The target is creatininase from Synergistales, possibly just one domain of it.

Target sequence: MYLASLTWKKLEEKITEETVALIPLGSVEQHGPLAPLGTDYFIPEEFAKRVEAAYPDKIMVLPTMPYGVCPYHASFPGTIDMGIEILSEVMTRIAMSLMDTGIKKMIFLNGHGGNGPSLDKAALAVYKRGGLAAIVDWWTLAGELNAKWAGGHGAGQETSVMMALKPEWVNMKDFFPANIHHVSDSLQNTHISIVTFEKGSVRIIRDVKDVTSSGAYGGTDAPEDANREWGEEILKGVTEYLIRFIAEYFKVSLSREKN

Starting binder sequence: MSFEERLARADSPEDLIAAFYSPEFVEAVRNPDVVERFLEVALRVLAKHPDSPEARRIAEMLEGRLERVRKRKARQAQ

Modelled complex:
Amino acid sequence: MYLASLTWKKLEEKITEETVALIPLGSVEQHGPLAPLGTDYFIPEEFAKRVEAAYPDKIMVLPTMPYGVCPYHASFPGTIDMGIEILSEVMTRIAMSLMDTGIKKMIFLNGHGGNGPSLDKAALAVYKRGGLAAIVDWWTLAGELNAKWAGGHGAGQETSVMMALKPEWVNMKDFFPANIHHVSDSLQNTHISIVTFEKGSVRIIRDVKDVTSSGAYGGTDAPEDANREWGEEILKGVTEYLIRFIAEYFKVSLSREKN
Amino acid sequence: MSFEERLARADSPEDLIAAFYSPEFVEAVRNPDVVERFLEVALRVLAKHPDSPEARRIAEMLEGRLERVRKRKARQAQ
């Protein structure tokens, strides 16, 4: 079921103790020269549609929250940063409104890592009210399900999924190789915000423009190797995992519902 | 130490982890010939340590990289 398409009366008739809200959210941010600015919200929106098709009567999908927390991408044009505190407030108020409606189990289907702190705060607020909220970071989950699906920012993983969804919005002809600019000769980046020093990982936050010249950062998922088939495999595999996870999530008893 | 020297000395799952997450690999991963040599090392280490989830994961990521390169080259041959 899609929340926004129901009247309040139809919604009241359809809610049960098993009803789970599915809340897709992402970001509008740079994804290198190949993938569109909306990549982070288009992908969880598609996963939500596929999960709804599997559970048309038990899953309540919300409208996608398109904006997220992306301050270190903001030097690239088109990046729209909400900040941690604003997104936390928005997502918490959405969750509390669902609690007041009688939907006490929910899933944040997350498309962007910067949203994590805001979602943690919202999920804890749900828990303190006697509900339960799961957070799914689809890109990390994809790499855990199959190591070949692991990926970085605006690189082969995300670009391939966008090729499967909206190939006309992926611009492979605009590819150019990124130059990686390390913090120093001795403090070398191994990720956008991580240096590896003497086997240790240390977070050093810089504007992404100062780390990668193209805005993209991939590991084994080079953006120029993106293809529709890899994107379709990821969409199918993550969706099948979510369907099995949600089958178990329906069974969770909220013994603290009286609060 | 160069990435090639690191690969030449690699003999354990810990050596694979150090190579894969090294700054030197950030550039080296772009060269499919280097990735192919790294996969050969990873498979040799995995044969000695078949229960290592780390060696298996690294071998799978390197294999995925090579599979995508082969698919791109096949498309370009059209």
């Amino acid at each position: 079921m899609y929340l926004a398409s129901l009247t309040w009366k139809k919604l009241e008739e359809k809610i049960t103790e098993e009803t789970v809200a599915l809340i897709p959210l992402g970001s509008v941010e740079q994804h290198g020269p190949l993938a569109p600015l909306g990549t982070d919200y288009f992908i969880p929106e598609e996963f939500a549609k596929r999960v709804e098709a599997a559970y048309p009567d038990k899953i309540m999908v919300l409208p996608t929250m398109p904006y997220g927390v992306c301050p270190y991408h903001a030097s690239f044009p088109g990046t729209i940063d909400m900040g941690i505190e604003i997104l936390s407030e928005v997502m918490t108020r959405i969750a509390m409104s669902l609690m007041d409606t009688g939907i006490k189990k929910m899933i944040f289907l997350n498309g962007h890592g910067g949203n994590g702190p805001s979602l943690d705060k919202a999920a804890l607020a749900v828990y303190k009210r006697g509900g339960l909220a799961a957070i799914v970071d689809w890109w990390t989950l994809a790499g855990e399900l199959n190591a070949k699906w692991a990926g970085g920012h605006g690189a082969g993983q995300e670009t391939s999924v966008m090729m499967a969804l909206k190939p006309e919005w992926v611009n492979m002809k605009d590819f150019f190789p990124a130059n990686i600019h390390h913090v120093s000769d001795s403090l070398q980046n191994t990720h956008i915000s991580i240096v590896t020093f003497e086997k240790g990982s240390v977070r050093i936050i810089r504007d992404v423009k100062d780390v990668t010249s193209s805005g993209a950062y991939g590991g084994t998922d080079a953006p120029e190797d993106a293809n529709r088939e890899w994107g379709e495999e990821i969409l199918k595999g993550v969706t099948e995992y979510l369907i099995r996870f949600i089958a178990e999530y329906f069974k969770v008893s909220l013994s603290r519902e009286k609060n | 130490m160069s990435f090639e020297e690191r690969l030449a000395r690699a003999d354990s799952p810990e050596d694979l982890i150090a190579a894969f997450y090294s700054p030197e690999f950030v550039e080296a991963v772009r060269n499919p010939d280097v990735v192919e040599r790294f996969l050969e090392v990873a498979l040799r280490v995995l044969a000695k340590h078949p229960d290592s989830p780390e060696a298996r994961r690294i071998a799978e990521m390197l294999e995925g990289r090579l599979e995508r390169v082969r698919k791109r080259k096949a498309r370009q041959a059209q």

None of these binders has been made or assayed, so every structure and binding effect is a computed prediction.

## Candidate 1: positions 20 and 30

The binder gets glutamine in place of Phe20, which rests against target Thr220, and methionine in place of Arg30, which hydrogen-bonds to the target's Ala178 backbone. The pair is predicted to destabilize the complex severely, leaving no reliable binding mode. Losing either the aromatic ring or the hydrogen-bond donor could be responsible. The starting design remains the current lead.

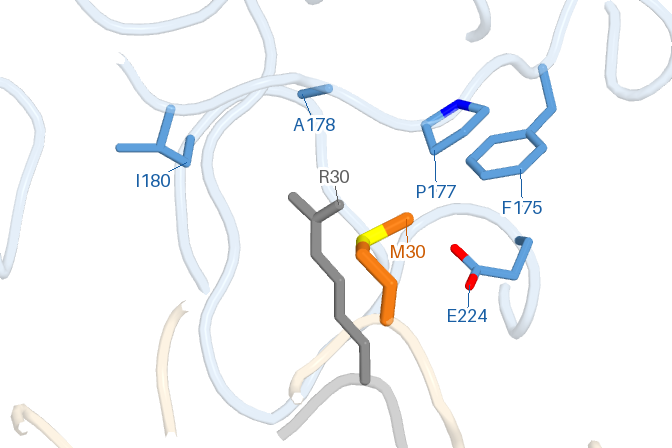
Methionine in place of Arg30, overlaid on the earlier pose near target Ala178 and Glu224, with the old side chain gray, the new one orange and target residues blue. Throughout, dashed lines are the polar contacts of just the one model drawn; some don't hold up in repeat predictions, and the text doesn't count them.

## Candidate 2: position 67

Next comes alanine in place of Glu67, a residue in the binder's fifth helix that forms a salt bridge with target Lys148. This candidate is expected to be a weaker binder and is set aside. Its placement becomes uncertain, plausibly because a methyl group offers the lysine no countercharge.

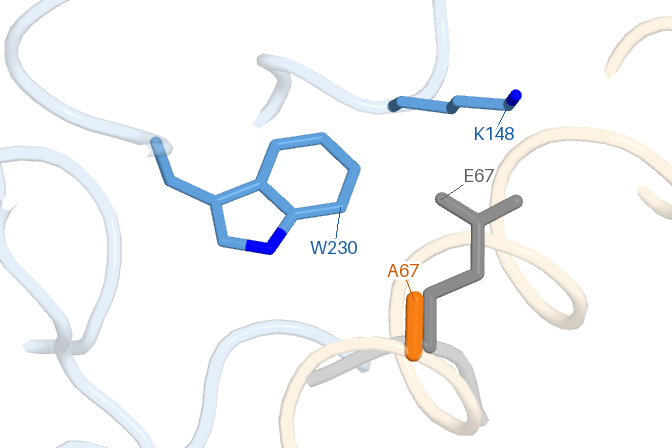
Alanine in place of Glu67, with target Lys148 and Trp230.

## Candidate 3: position 60

On the same helix, glutamine goes in place of Glu60, which only grazes target Ala147 and Lys148. The substitution is predicted to boost binding, making this the current lead. Gln60 settles against Ala147, and a neutral amide probably tolerates that nonpolar neighbor better than a carboxylate does.

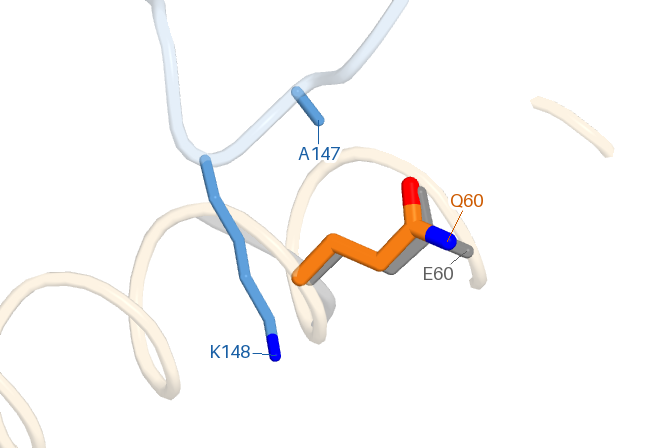
Glutamine in place of Glu60, beside target Ala147 and Lys148.

## Candidate 4: positions 26 and 61

This candidate has phenylalanine in place of Val26, which touches target Thr190, and glutamine in place of Met61, which lies against target Ala147. The result is a large predicted loss, so neither is kept. No dependable pose emerges, and this pairing alone cannot separate the added bulk at 26 from the added polarity at 61.

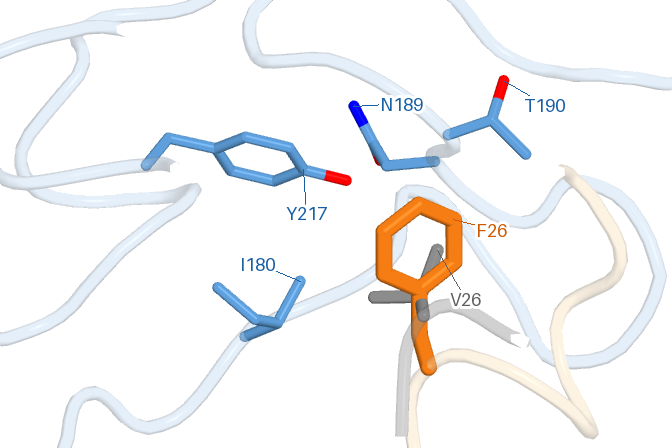
Phenylalanine in place of Val26, overlaid on the earlier pose near target Thr190 and Tyr217.

## Candidate 5: positions 20 and 68

Tyrosine goes in place of Phe20, next to target Thr220, and glutamine in place of Arg68. That arginine hydrogen-bonds to the target backbone at Lys148 and Thr220 and leans on Asp225 and Trp230. By the model, the candidate is far less likely to bind and is dropped. It has no convincing pose. I suspect the loss of arginine's reach and multiple donors, though neither substitution is isolated.

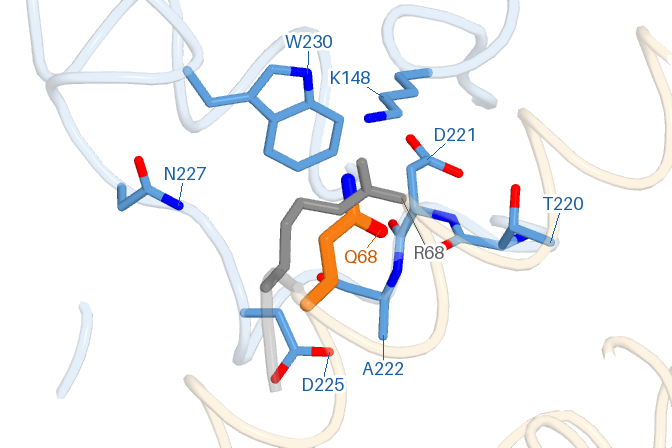
Glutamine in place of Arg68, overlaid on the earlier pose among target Lys148, Thr220, Asp225 and Trp230.

## Candidate 6: position 26

Here the only substitution is phenylalanine in place of Val26, the third-helix residue touching target Thr190. It is predicted to diminish binding and is not kept. The ring lies against target Ile180 and Tyr217 instead, while binder Glu63 gains a salt bridge with target Lys148. Those contacts look reasonable and do not explain the loss.

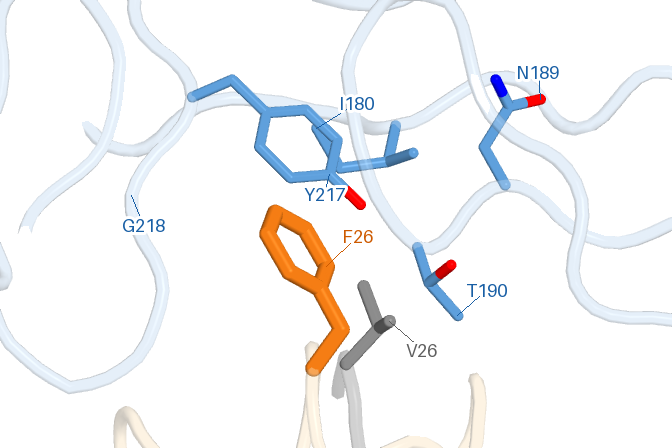
Phenylalanine in place of Val26, with target Ile180, Thr190 and Tyr217.

## Candidate 7: position 27

The binder takes glutamine in place of Glu27, which just brushes target Ile180. A predicted loss follows, and Glu27 stays. Gln27 makes no lasting contact, and binder Arg72 stops packing against target Glu224. The effect may be indirect, since little changes locally.

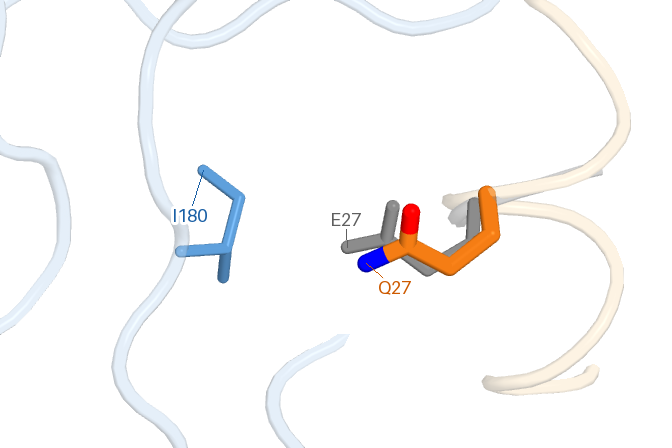
Glutamine in place of Glu27, near target Ile180.

## Candidate 8: positions 30 and 65

Lysine goes in place of Arg30, a donor to the target's Ala178 backbone, and glutamine in place of Arg65, which touches target Thr220 and pairs with Asp225. The candidate is expected to be a much weaker binder and is discarded. It cannot be placed with confidence. Lysine keeps a charge that glutamine loses, but both lack arginine's broad hydrogen-bonding group, so either could matter.

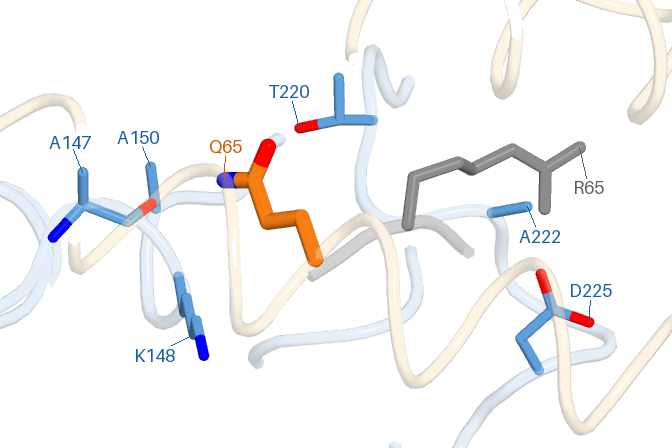
Glutamine in place of Arg65, overlaid on the earlier pose near target Ala150, Thr220 and Asp225.

## Candidate 9: position 22

This one puts aspartate in place of Ser22, a binder loop residue in marginal contact with target Thr190. It is predicted to stabilize the complex, and the current lead now carries Asp22 and Gln60. Asp22 has no persistent target contact, but its neighbor Tyr21 now packs against target Thr190. Aspartate often caps the start of a helix, so it may help by positioning the third helix and adjoining loop.

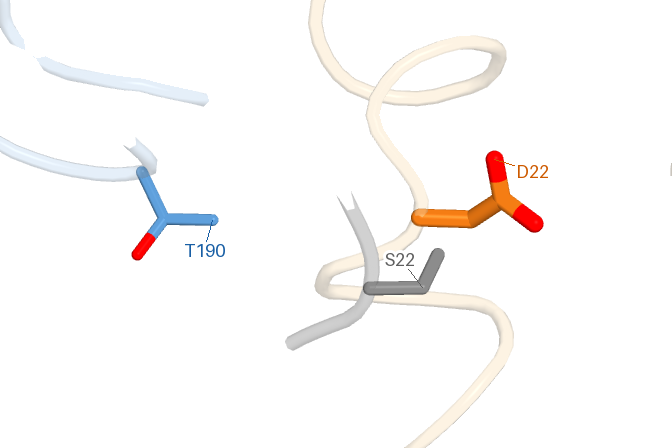
Aspartate in place of Ser22, near target Thr190.

## Candidate 10: positions 18 and 23

The substitutions are arginine in place of Ala18, which has no regular target contact, and glycine in place of Pro23, which meets target Gln188. Together they bring a steep predicted loss and are dropped. No trustworthy pose remains. Glycine removes proline's packing surface and rigidity, although Arg18 could also disturb the binder's second helix.

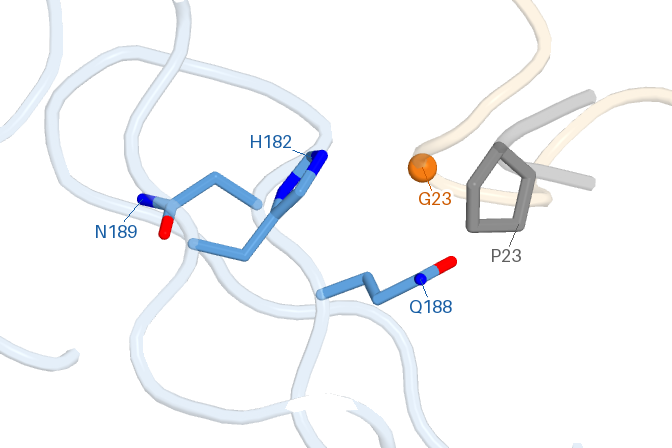
Glycine in place of Pro23, with target His182, Gln188 and Asn189.

## Candidate 11: positions 26 and 48

Phenylalanine goes in place of Val26, now touching target Gly219, along with glutamate in place of Lys48, which lacks a steady target contact. The combination is predicted to diminish binding sharply, leaving the current lead unchanged. The pose is unresolved. Reversing a charge could upset the binder's fourth helix, but the blame cannot be assigned.

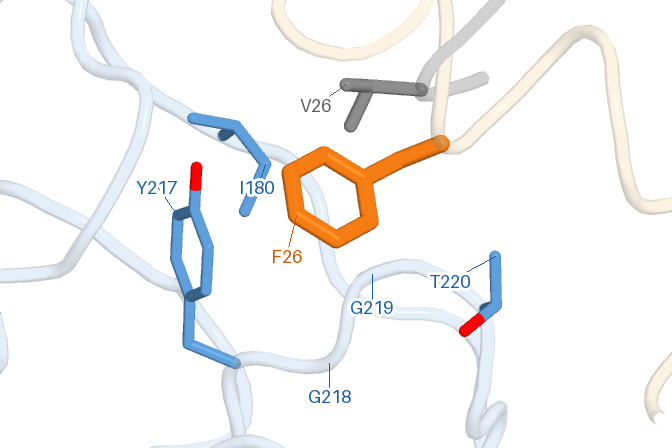
Phenylalanine in place of Val26, with target Tyr217, Gly219 and Thr220.

## Candidate 12: position 61

Glutamine in place of Met61, which packs against target Ala147, now appears alone. The model makes this candidate far less likely to bind, so Met61 stays. With no credible pose left, the likely reading is that this spot needs a hydrophobic side chain. This substitution could by itself account for candidate 4.

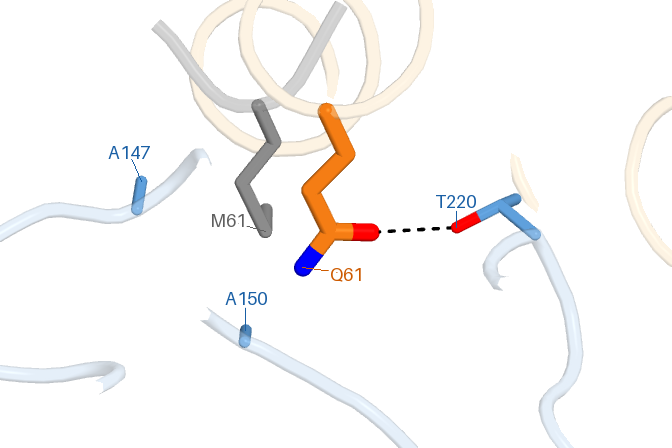
Glutamine in place of Met61, with target Ala147, Ala150 and Thr220.

## Candidate 13: positions 21 and 64

Histidine goes in place of Tyr21, which contacts target Thr190 and Thr196, and serine in place of Gly64, which skims target Lys148. The pair is predicted to destabilize the complex greatly and is not retained. The binding mode is unclear. Histidine offers less packing surface and serine may crowd a close approach, but these effects are not separated.

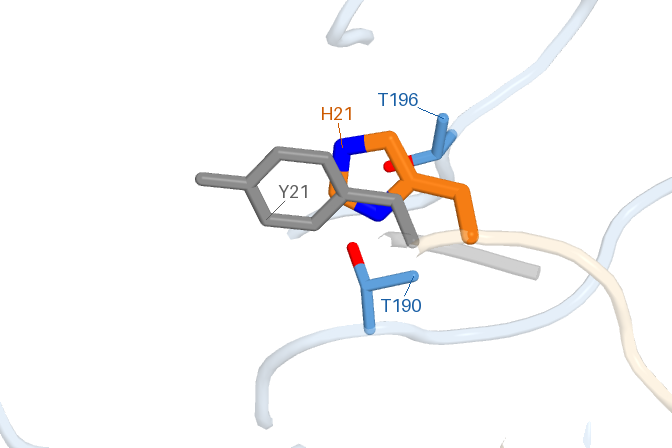
Histidine in place of Tyr21, overlaid on the earlier pose near target Thr190 and Thr196.

## Candidate 14: positions 20 and 26

This candidate combines tyrosine in place of Phe20, which touches target Thr220, with phenylalanine in place of Val26, which touches target Gly219. It is expected to be a stronger binder and becomes the current lead.

Tyr20 keeps the packing and adds a hydrogen bond to Thr220, while Phe26 spreads across target Thr190, Tyr217, Gly219 and Thr220. Binder Pro23 gains contact with target His182, and binder Tyr21 loses Thr190. The two rings may grip the Thr220 loop together. Neither earns sole credit: Tyr20 is never tried alone, and Phe26 alone is a predicted loss in candidate 6, which lacks Asp22.

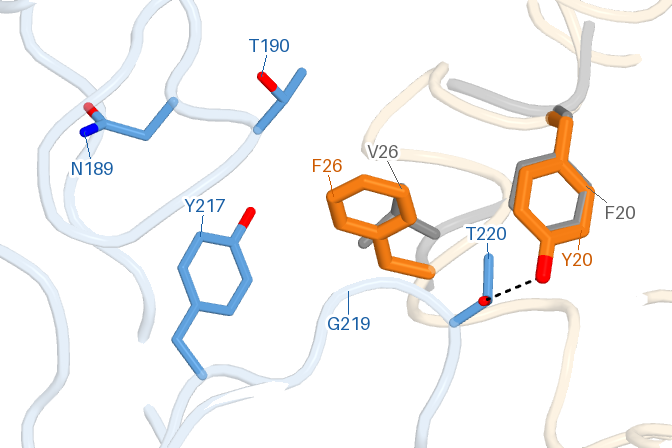
Tyrosine in place of Phe20 and phenylalanine in place of Val26, with target Thr190, Tyr217, Gly219 and Thr220.

## Candidate 15: position 65

Methionine goes in place of Arg65, which now hydrogen-bonds to the target's Ala150 backbone and to Thr220's backbone and side chain, and also touches Asp221. The predicted loss is large, and Arg65 stays. No firm pose is found. Methionine is long but cannot donate those bonds, suggesting that packing alone is insufficient here.

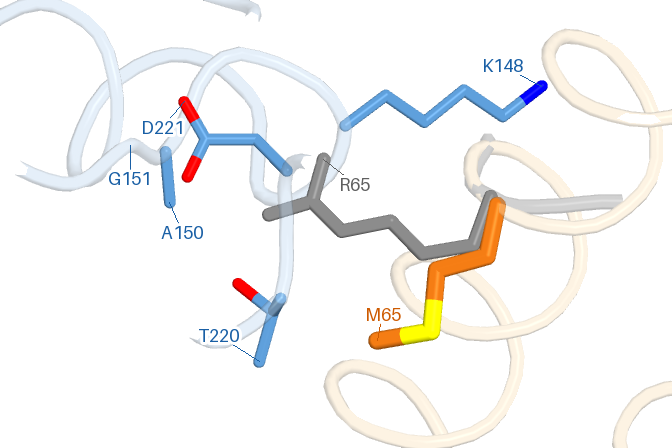
Methionine in place of Arg65, with target Ala150, Thr220 and Asp221.

## Candidate 16: position 38

In the binder's fourth helix, alanine goes in place of Phe38, which makes no sustained target contact. This is predicted to diminish binding drastically and is dropped. The pose becomes unreliable, which interface contacts cannot explain. The ring probably supports the binder's own core.

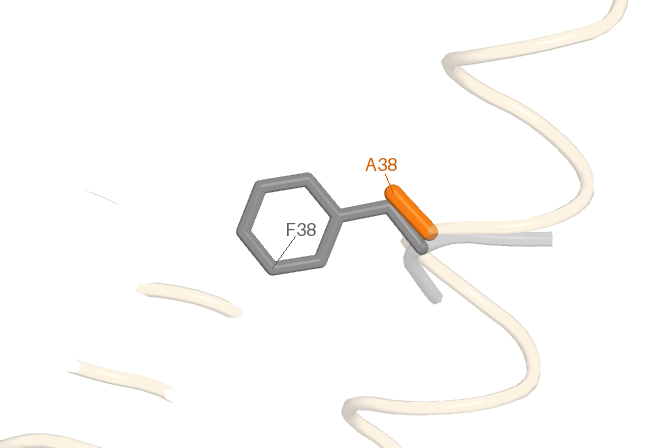
Alanine in place of Phe38, with no target residue close enough to draw.

## Candidate 17: position 72

Lysine goes in place of Arg72, which lies against target Glu224 and Asp225 and forms a salt bridge with the latter. The candidate is expected to be a far weaker binder, so the current lead stands. No secure pose survives despite the retained charge, suggesting that arginine's reach and flat, multi-donor tip matter.

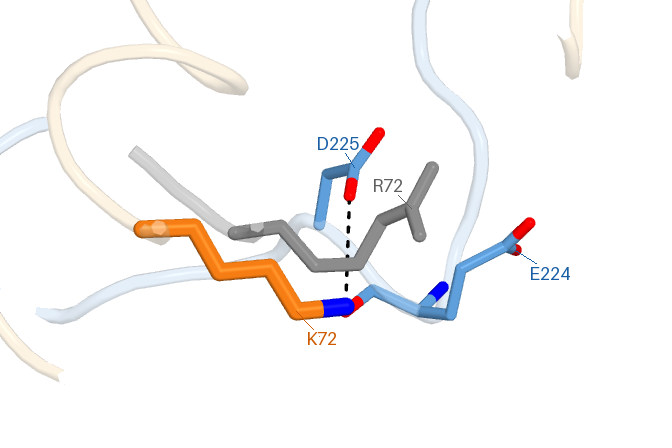
Lysine in place of Arg72, with target Glu224 and Asp225.

## The resulting design

Candidate 14 is the best overall, carrying Tyr20, Asp22, Phe26 and Gln60. It has a confidently modelled interface and is predicted to bind far better than the starting design.

Final binder sequence: MSFEERLARADSPEDLIAAYYDPEFFEAVRNPDVVERFLEVALRVLAKHPDSPEARRIAQMLEGRLERVRKRKARQAQ

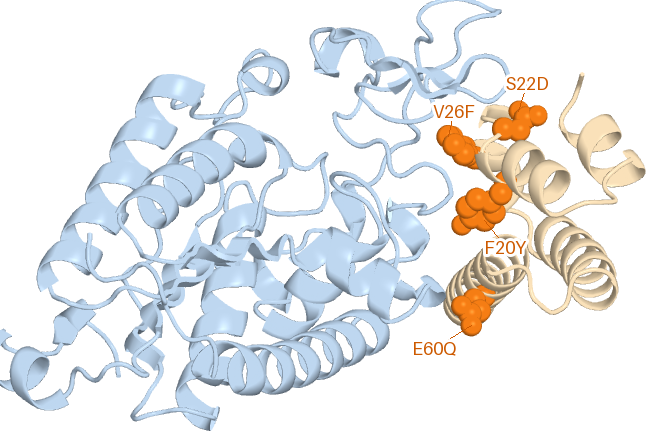
The whole final complex, with the target pale blue, the binder pale orange and side chains that differ from the start as orange spheres.

## What this target wants

The predictions favor a binder that surrounds the target's Thr220 loop. Binder Tyr20 and Phe26 work as an aromatic pair there, with Phe25 and Val29 adding packing and Pro23 meeting target His182, Gln188 and Thr190. Beside target Ala147, the preference is for hydrophobic Met61 and neutral Gln60, while binder Arg57 hydrogen-bonds to the target's Gly143 backbone.

The polar contacts favor arginine at binder position 65 for its hydrogen bonds and at 72 for target Asp225, and glutamate at 67 for target Lys148. Binder Arg30, Arg68 and Lys71 pair with target Glu224, Asp221 and Glu229 respectively, although their individual contributions are not isolated.

The predictions argue against glutamine at 61, methionine at 65, alanine at 67 and even lysine at 72. They also favor keeping Asp22, Glu27 and Phe38, which appear to matter with little or no direct target contact.